# Changes to a nanobody against a DUF3219 protein

The target was a DUF3219 domain-containing protein from Geomicrobium, possibly one domain of it, and the binder was a 115-residue nanobody. Every structure and binding effect described here was computed, not measured.

Target sequence: MIHIKLDDNHIEAMDWAEDDQSIHFTFQVHSNDYHAVTTLLYRQRFLVTIPDQNRSFNGSIINYSTSITNLYEPDQVGTFSLTLQKEGDVHEA

Starting nanobody: QVQLQESGGGLVQAGGSLRLSCAASGSIVSRSTTTWYRQAPGKQREWVATMLLDGRKLYASSVEGRFTLSRDNAKNTVYLQMNSLKPEDTAVYYCNLSRFLEEYWGQGTQVTVSS

Structure prediction before any mutation:
Amino acid sequence: MIHIKLDDNHIEAMDWAEDDQSIHFTFQVHSNDYHAVTTLLYRQRFLVTIPDQNRSFNGSIINYSTSITNLYEPDQVGTFSLTLQKEGDVHEA
Amino acid sequence: QVQLQESGGGLVQAGGSLRLSCAASGSIVSRSTTTWYRQAPGKQREWVATMLLDGRKLYASSVEGRFTLSRDNAKNTVYLQMNSLKPEDTAVYYCNLSRFLEEYWGQGTQVTVSS
Repeated sequence: MIHIKLDDNHIEAMDWAEDDQSIHFTFQVHSNDYHAVTTLLYRQRFLVTIPDQNRSFNGSIINYSTSITNLYEPDQVGTFSLTLQKEGDVHEA
Repeated sequence: QVQLQESGGGLVQAGGSLRLSCAASGSIVSRSTTTWYRQAPGKQREWVATMLLDGRKLYASSVEGRFTLSRDNAKNTVYLQMNSLKPEDTAVYYCNLSRFLEEYWGQGTQVTVSS
């Protein structure tokens, strides 16, 4: 588990994978917050902050997906999978 | 406005047990990820355990098998049962409640394990 921020939004990230150019992680979202999450993801670009590692970088969405399939049941928990490209670090020699 | 209060810390001999509580002032525990962190003087804050939204429980390898999470949604409280305590478990323990748009921290509770 890694605590991160996308801009000012808090995420407890699971399944963290990172290379020089991208990050990938998953997080759980209660159904009451799905609209807020999808609205945020339409911004496409974020300051990614990892407070416990004292680092931050800008990232833009490559893709995302969600596991929710049953919208009429209350109190559903979905998993979002998110991949971001790191900005300003992409340089091919 | 949500307030968090940790309680249950104290001084205990090695091999002893304590139960920490993280109580919220609103009905948000069932809709939040609850995470325990700890920090000893001069060290970085360390992840201890997380209660996920779906009720799964994750533990750091240093505490697995000794610490157990539980949740009482009616009381808006998450518990950390700490058994077989060791001097290296000495730290201030912090509770975090996190939703995508909201985060809350308690003030911390001191746990001291003497040999």

Residues are numbered sequentially along each chain, without an antibody numbering scheme.

The starting design lay against target strands and a helix. In its CDR2 loop, Leu52, Leu53 and Asp54 gathered around target Gln28. In CDR3, Phe100 reached between strand and helix, Arg99 formed a salt bridge with target Asp33, and Glu103 hydrogen-bonded to target His3 and His10 while sitting near the like-charged Glu12. Binder Thr33 and Tyr37 also met Glu12, binder Trp47, Thr50 and Leu58 touched target Met1, and framework Arg45 paired with target Asp52.

Each round changed the parent, meaning the best design up to that point.

## Round 1: L53W

In the L53W variant, the predicted bond with the target was weaker than in the parent. Binder Leu53 had nestled against target Gln28, Val29, His30 and Val77, with a backbone hydrogen bond to Gln28. With tryptophan, no reliable pose emerged, suggesting that its large, flat ring suited this spot less well than leucine.

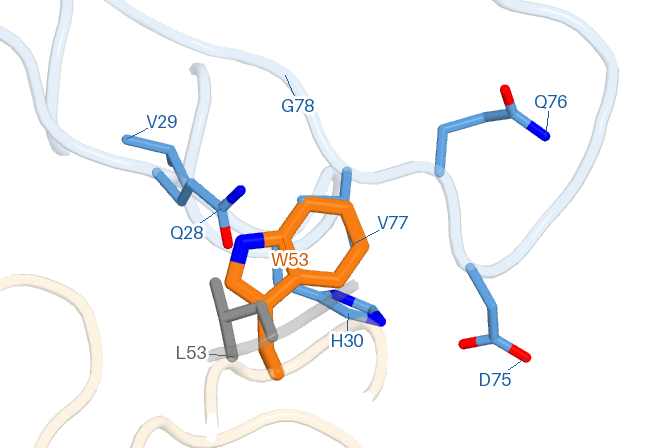
L53W laid onto the parent's pose, with the old side chain gray, the new one orange, and target residues including Gln28, Val29, His30 and Val77 blue. Throughout, dashed lines are the polar contacts of just the one model drawn; the text goes by what most predictions agree on, which may be fewer bonds.

## Round 2: L52W

What L52W did to predicted binding was improve it greatly. Binder Leu52 had touched target Met14 and Gln28, whereas tryptophan spread across Met1, Glu12, Ala13 and Met14 and hydrogen-bonded to the Glu12 backbone. The indole probably helped by offering both a broad surface and a hydrogen-bond donor.

Binder Tyr37 lost its hydrogen bond to Glu12, but Arg56 gained contact with target Met14 and a salt bridge to Asp15. This variant became the parent.

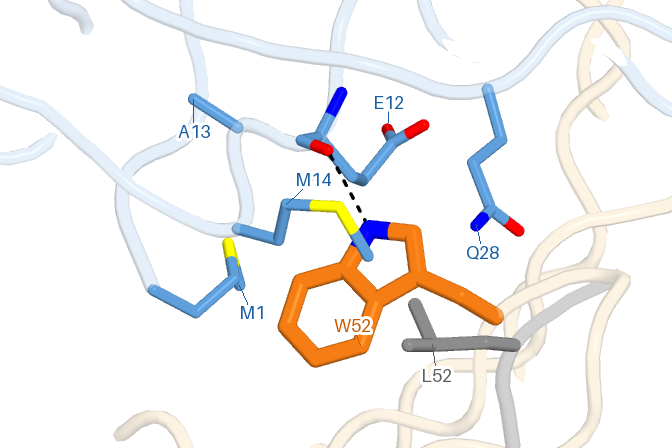
L52W beside target Met1, Glu12, Ala13, Met14 and Gln28.

## Round 3: W52I+D54P+S98K

For the binder carrying W52I+D54P+S98K, predicted association was strongly disfavored relative to the parent, and no pose was dependable. The changes removed the indole and altered two hydrogen-bonding residues: binder Asp54, which held target Gln28, and Ser98, which held target Glu12. Any of the three could have been responsible.

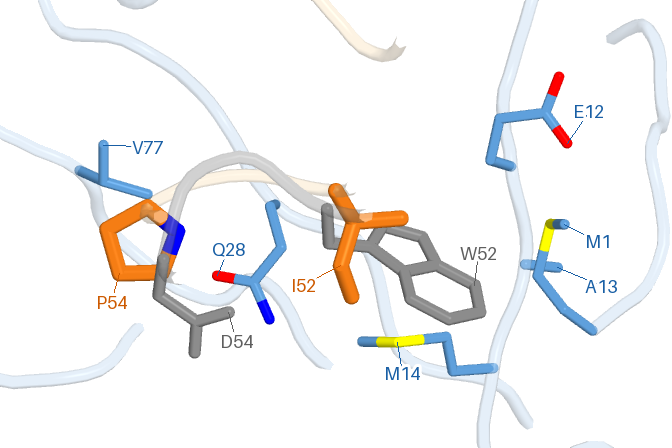
W52I and D54P near target Met1, Glu12, Met14 and Gln28.

## Round 4: R56V+E103D

The R56V+E103D variant was predicted to bind far less tightly than the parent. Valine could not replace binder Arg56's salt bridge to target Asp15, and aspartate shortened the side chain that had rested on target His10. Without a trustworthy pose, the two effects could not be separated.

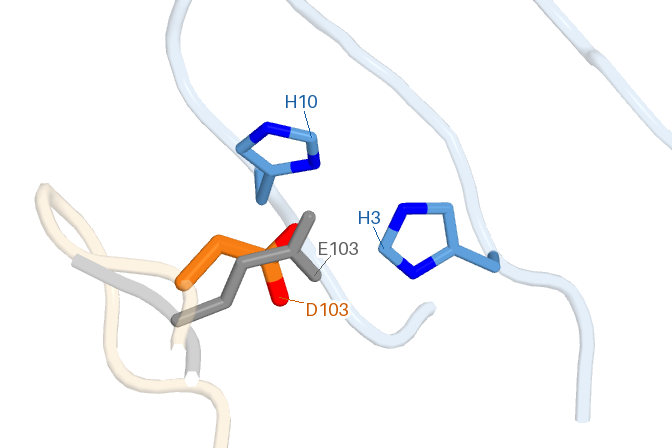
E103D near target His3 and His10.

## Round 5: L53T

Predicted binding by the L53T variant trailed the parent's by a wide margin, and its placement was uncertain. Threonine is shorter and more polar than leucine and may have left the target's Val29 and Val77 poorly covered. With round 1, this suggested that binder position 53 needed a medium-sized nonpolar side chain.

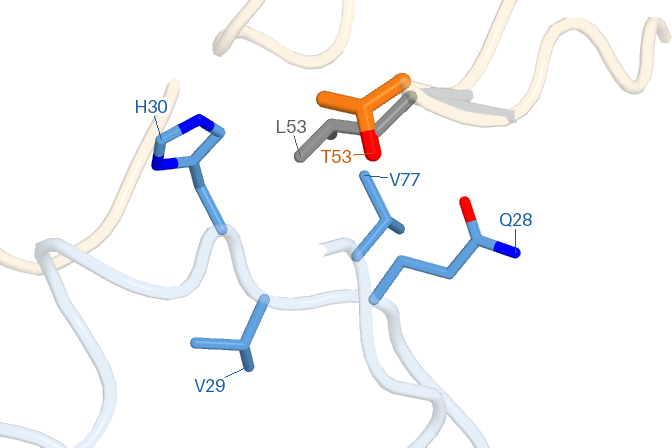
L53T laid onto the parent's pose, beside target Gln28, Val29, His30 and Val77.

## Round 6: W52F+F100P

With W52F+F100P, the binder's predicted affinity fell sharply, and no convincing pose remained. Binder Phe100 had contacted target Asn9, Ile11, Phe27, Val37 and Leu40 and formed a backbone-to-backbone hydrogen bond with His10. Proline lacks both the aromatic ring and a backbone NH, while phenylalanine at 52 lacks the indole's donor. Either loss could have mattered.

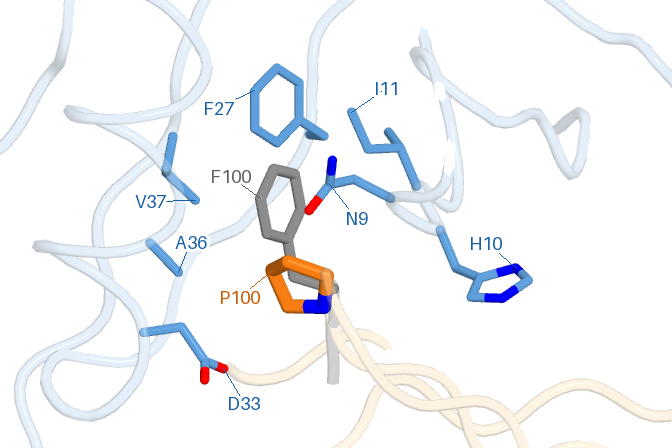
F100P among target Asn9, His10, Ile11, Phe27 and Val37.

## Round 7: L58I

In the L58I variant, the modelled bond with the target was much weaker than in the parent, with no reliable pose. Binder Leu58 had touched only target Met1, and isoleucine merely moves a branch closer to the backbone. That small contact did not explain so large an effect.

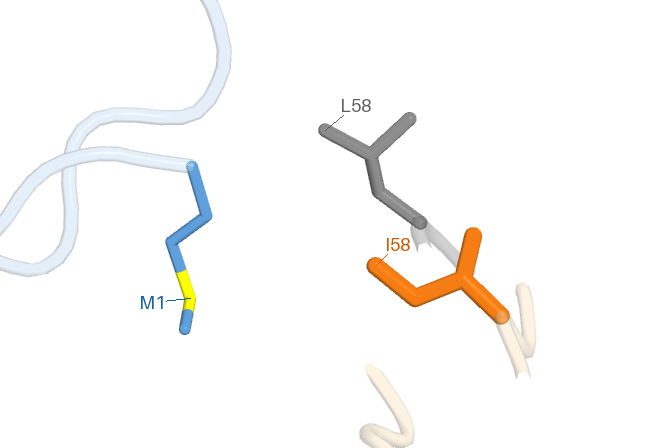
L58I next to target Met1.

## Round 8: D54E+L58H

The predicted effect of D54E+L58H was to reduce binding greatly, and the binder could not be placed with confidence. Glutamate lengthened the binder side chain that hydrogen-bonded to target Gln28, and histidine put a polar ring where leucine had met target Met1. Position 58 had already proved sensitive, so glutamate's share was unclear.

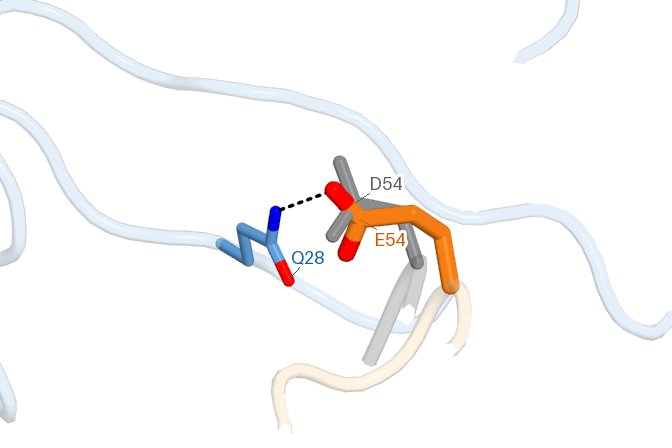
D54E next to target Gln28.

## Round 9: F100D

For the binder carrying F100D, computed association was heavily disfavored relative to the parent, and no clear pose formed. Binder Phe100 had lain among target Ile11, Phe27, Val37 and Leu40. Aspartate would cover little of this oily pocket and would probably pay heavily for shedding water there.

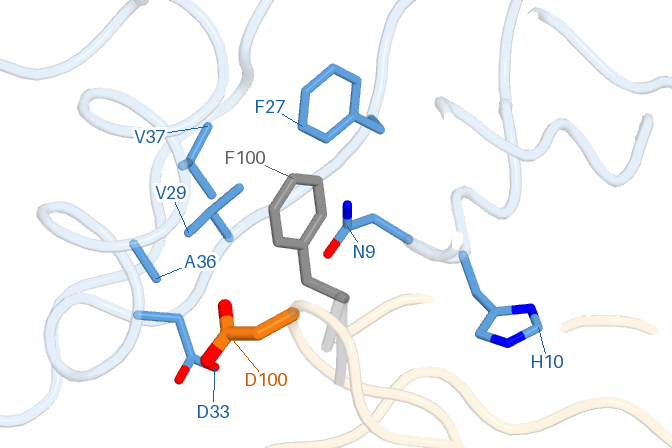
F100D laid onto the parent's pose, near target Phe27, Val29, Asp33 and Val37.

## Round 10: L53S+R56I

The L53S+R56I variant was expected to bind far less tightly than the parent, and its pose was unresolved. Serine gave up most of the binder side chain that had met target Val29 and Val77, while isoleucine removed the charge paired with target Asp15. The result echoed rounds 4 and 5 without isolating either change.

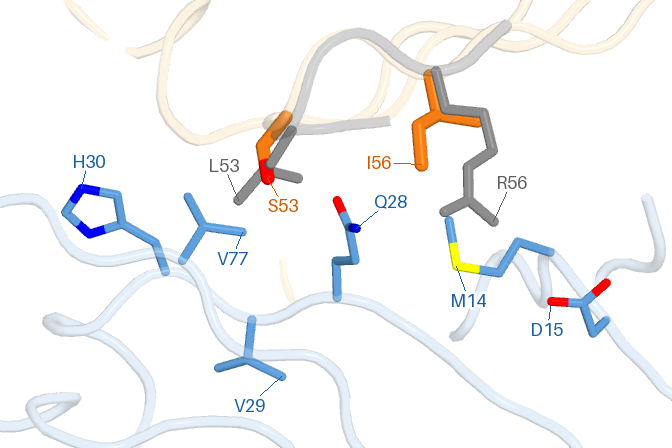
L53S and R56I laid onto the parent's pose, near target Met14, Asp15, Val29 and Val77.

## Round 11: W52E+D54E+F100A

Modelled binding by W52E+D54E+F100A fell far behind that of the parent, with no credible pose. The binder lost two aromatic side chains at once. Alanine would leave the pocket by target Phe27 largely empty, and glutamate at 52 would bring a like charge toward target Glu12. The contribution of D54E again remained unknown.

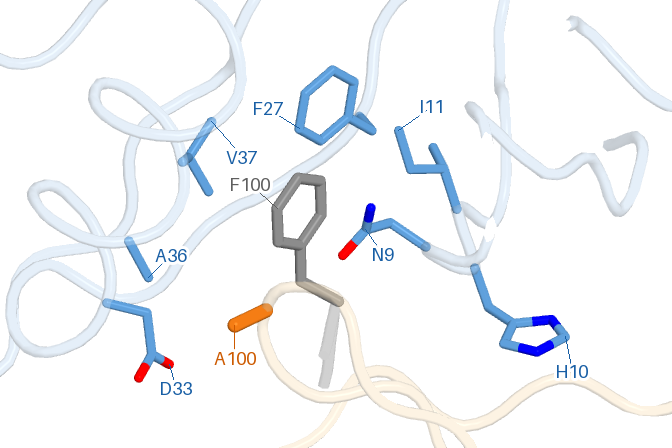
F100A among target Asn9, His10, Ile11, Phe27 and Val37.

## Round 12: W52L+E103N

With W52L+E103N, predicted affinity dropped below the parent's. Binder Leu52 returned to target Met14 and Gln28, and Asn103 kept the contact with target His10. The binder regained Tyr37's hydrogen bond to target Glu12 and added framework contacts with target Asp52, but lost Arg56's contacts and Phe100's backbone bond. This largely reversed round 2, making the missing tryptophan the likelier cause.

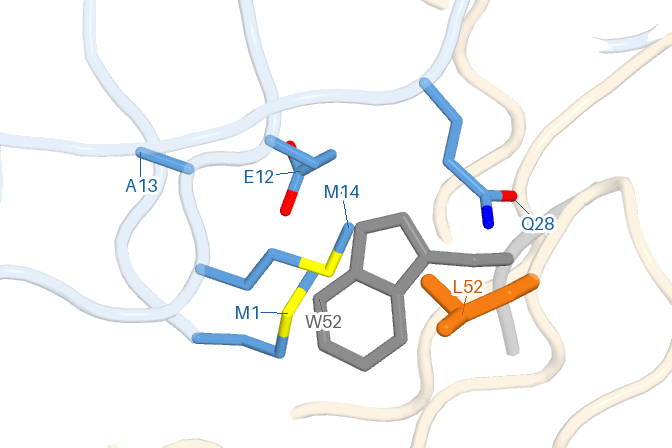
W52L beside target Met1, Glu12, Ala13, Met14 and Gln28.

## Round 13: F100L+E102D

In the F100L+E102D variant, the predicted bond with the target was stronger than in the parent. Binder Leu100 kept the backbone bond to target His10 but leaned only on Val29 and Val37, while binder Leu101 shifted from target Ala36 to Asn9. Position 102 made no lasting contact before or after.

These contacts did not explain the gain, though they suggested that the pocket tolerated leucine. Both changes passed into the new parent.

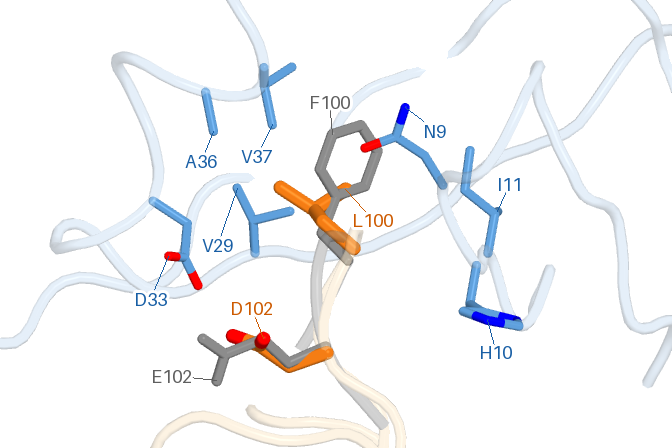
F100L and E102D, with target His10, Val29, Ala36 and Val37.

## Round 14: L100F+L101S+E103S

The computed effect of L100F+L101S+E103S was to improve binding. The restored binder Phe100 contacted target Asn9, Ile11, Phe27, Val29, Ala36, Val37 and Leu40 and kept its bond to His10. Binder Leu101 had rested on target Asp8 and Asn9, whereas serine only grazed Asn9 and Ala36. Ser103 stayed against His10, and binder Arg45 regained its salt bridge to target Asp52.

A fuller pocket and less negative charge near target Glu12 were both plausible reasons, but neither was tested alone. This variant became the parent.

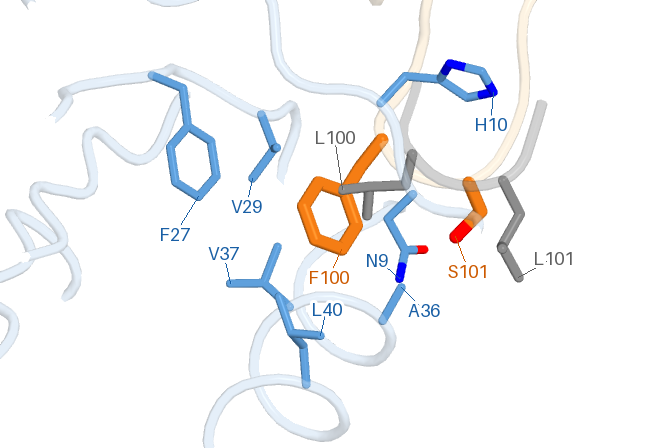
L100F and L101S near target Asn9, Phe27, Ala36, Val37 and Leu40.

## Round 15: W52L+D54N+F100P

For the binder carrying W52L+D54N+F100P, predicted association was far less favorable than for the parent, and no pose could be trusted. The changes removed the indole over target Met14, neutralized the partner of target Gln28, and put proline where the binder's backbone had bonded to target His10. Their separate costs were unknown.

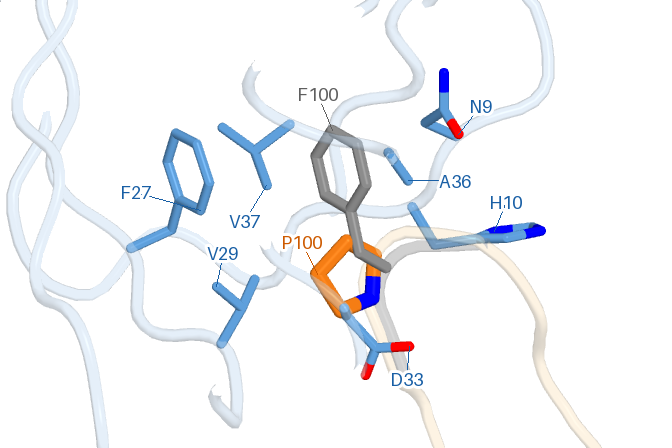
F100P laid onto the parent's pose, near target His10, Phe27, Val29 and Val37.

## Round 16: W52V+F100I+D102Y

The W52V+F100I+D102Y variant was predicted to bind less tightly than the parent. Binder Val52 reached only target Gln28. Ile100 kept the His10 backbone bond but otherwise touched just target Asn9, Asp33 and Val37, and Tyr102, like the aspartate before it, merely brushed His10.

Binder Arg31 and Arg56 lost their packing on target His30 and Met14, respectively. The framework contacts of round 12 reappeared, apparently too little to offset the smaller side chains at 52 and 100.

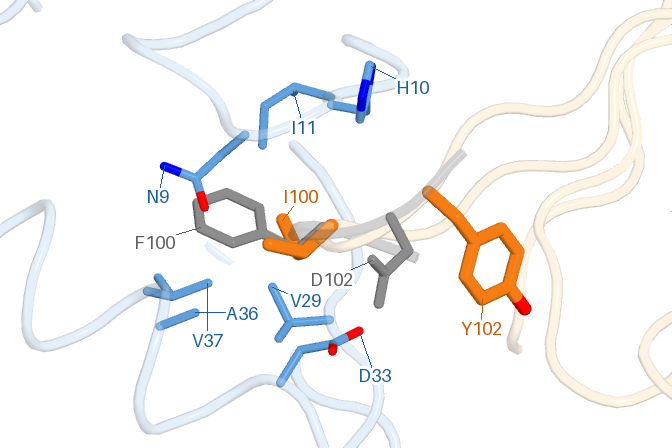
F100I and D102Y, with target Asn9, His10, Asp33 and Val37.

## Round 17: F100Y

Predicted binding by the F100Y variant lagged far behind the parent's. Binder Tyr100 retained the backbone bond to target His10 and lay against Asp33, Ala36 and Val37, but lost Asn9, Ile11, Phe27, Val29 and Leu40. Binder Ser98 gained packing on target Glu12. The added hydroxyl probably could not be accommodated in the nonpolar pocket, displacing the ring.

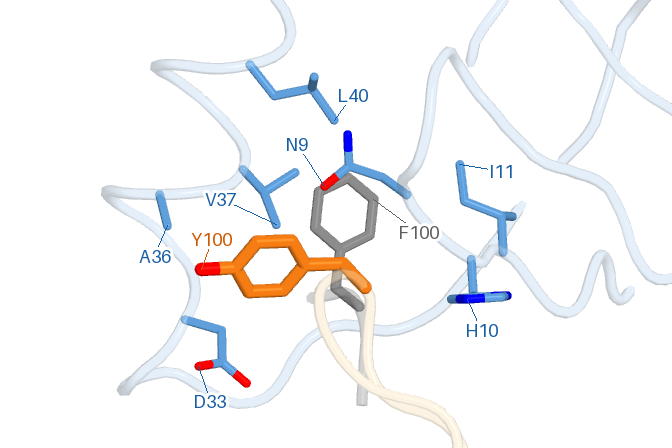
F100Y near target His10, Ile11, Asp33, Ala36, Val37 and Leu40.

## The final design and what the target wants

The best design came from round 14 and differed from the start by L52W+L101S+E102D+E103S. It was predicted to bind far better than the start, with a confidently modelled interface.

Final nanobody: QVQLQESGGGLVQAGGSLRLSCAASGSIVSRSTTTWYRQAPGKQREWVATMWLDGRKLYASSVEGRFTLSRDNAKNTVYLQMNSLKPEDTAVYYCNLSRFSDSYWGQGTQVTVSS

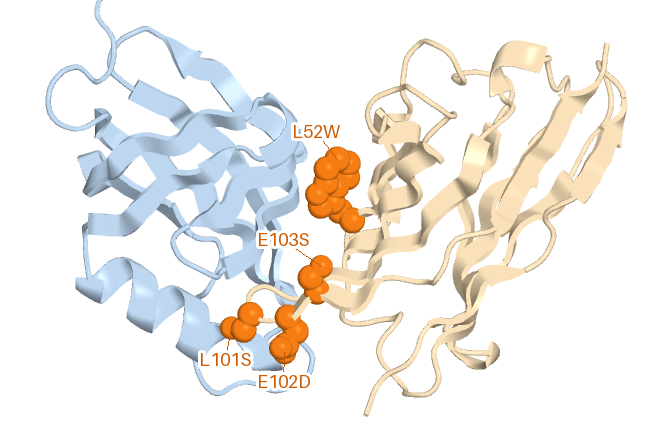
The final complex, with the target pale blue, the binder pale orange, and side chains that differ from the start as orange spheres.

The predictions favored three nonpolar anchors on the binder: tryptophan at 52, spanning target Met1 and Glu12 to Met14; leucine at 53, against target Val29 and Val77; and phenylalanine at 100, in the pocket lined by target Ile11, Phe27, Val37 and Leu40. Leucine also served at 100. Around these, the favored design kept binder Asp54 and Ser98 hydrogen-bonded to target Gln28 and Glu12, and Arg45, Arg56 and Arg99 paired with target Asp52, Asp15 and Asp33, though none was tested alone. Binder positions 101 to 103 accepted small polar residues.

The predictions argued against larger or smaller polar replacements for binder Leu53, a charge or hydroxyl at 100, and even isoleucine for Leu58. Every variant that gave up Trp52 or put proline at 100 also fared worse, always in company with other changes.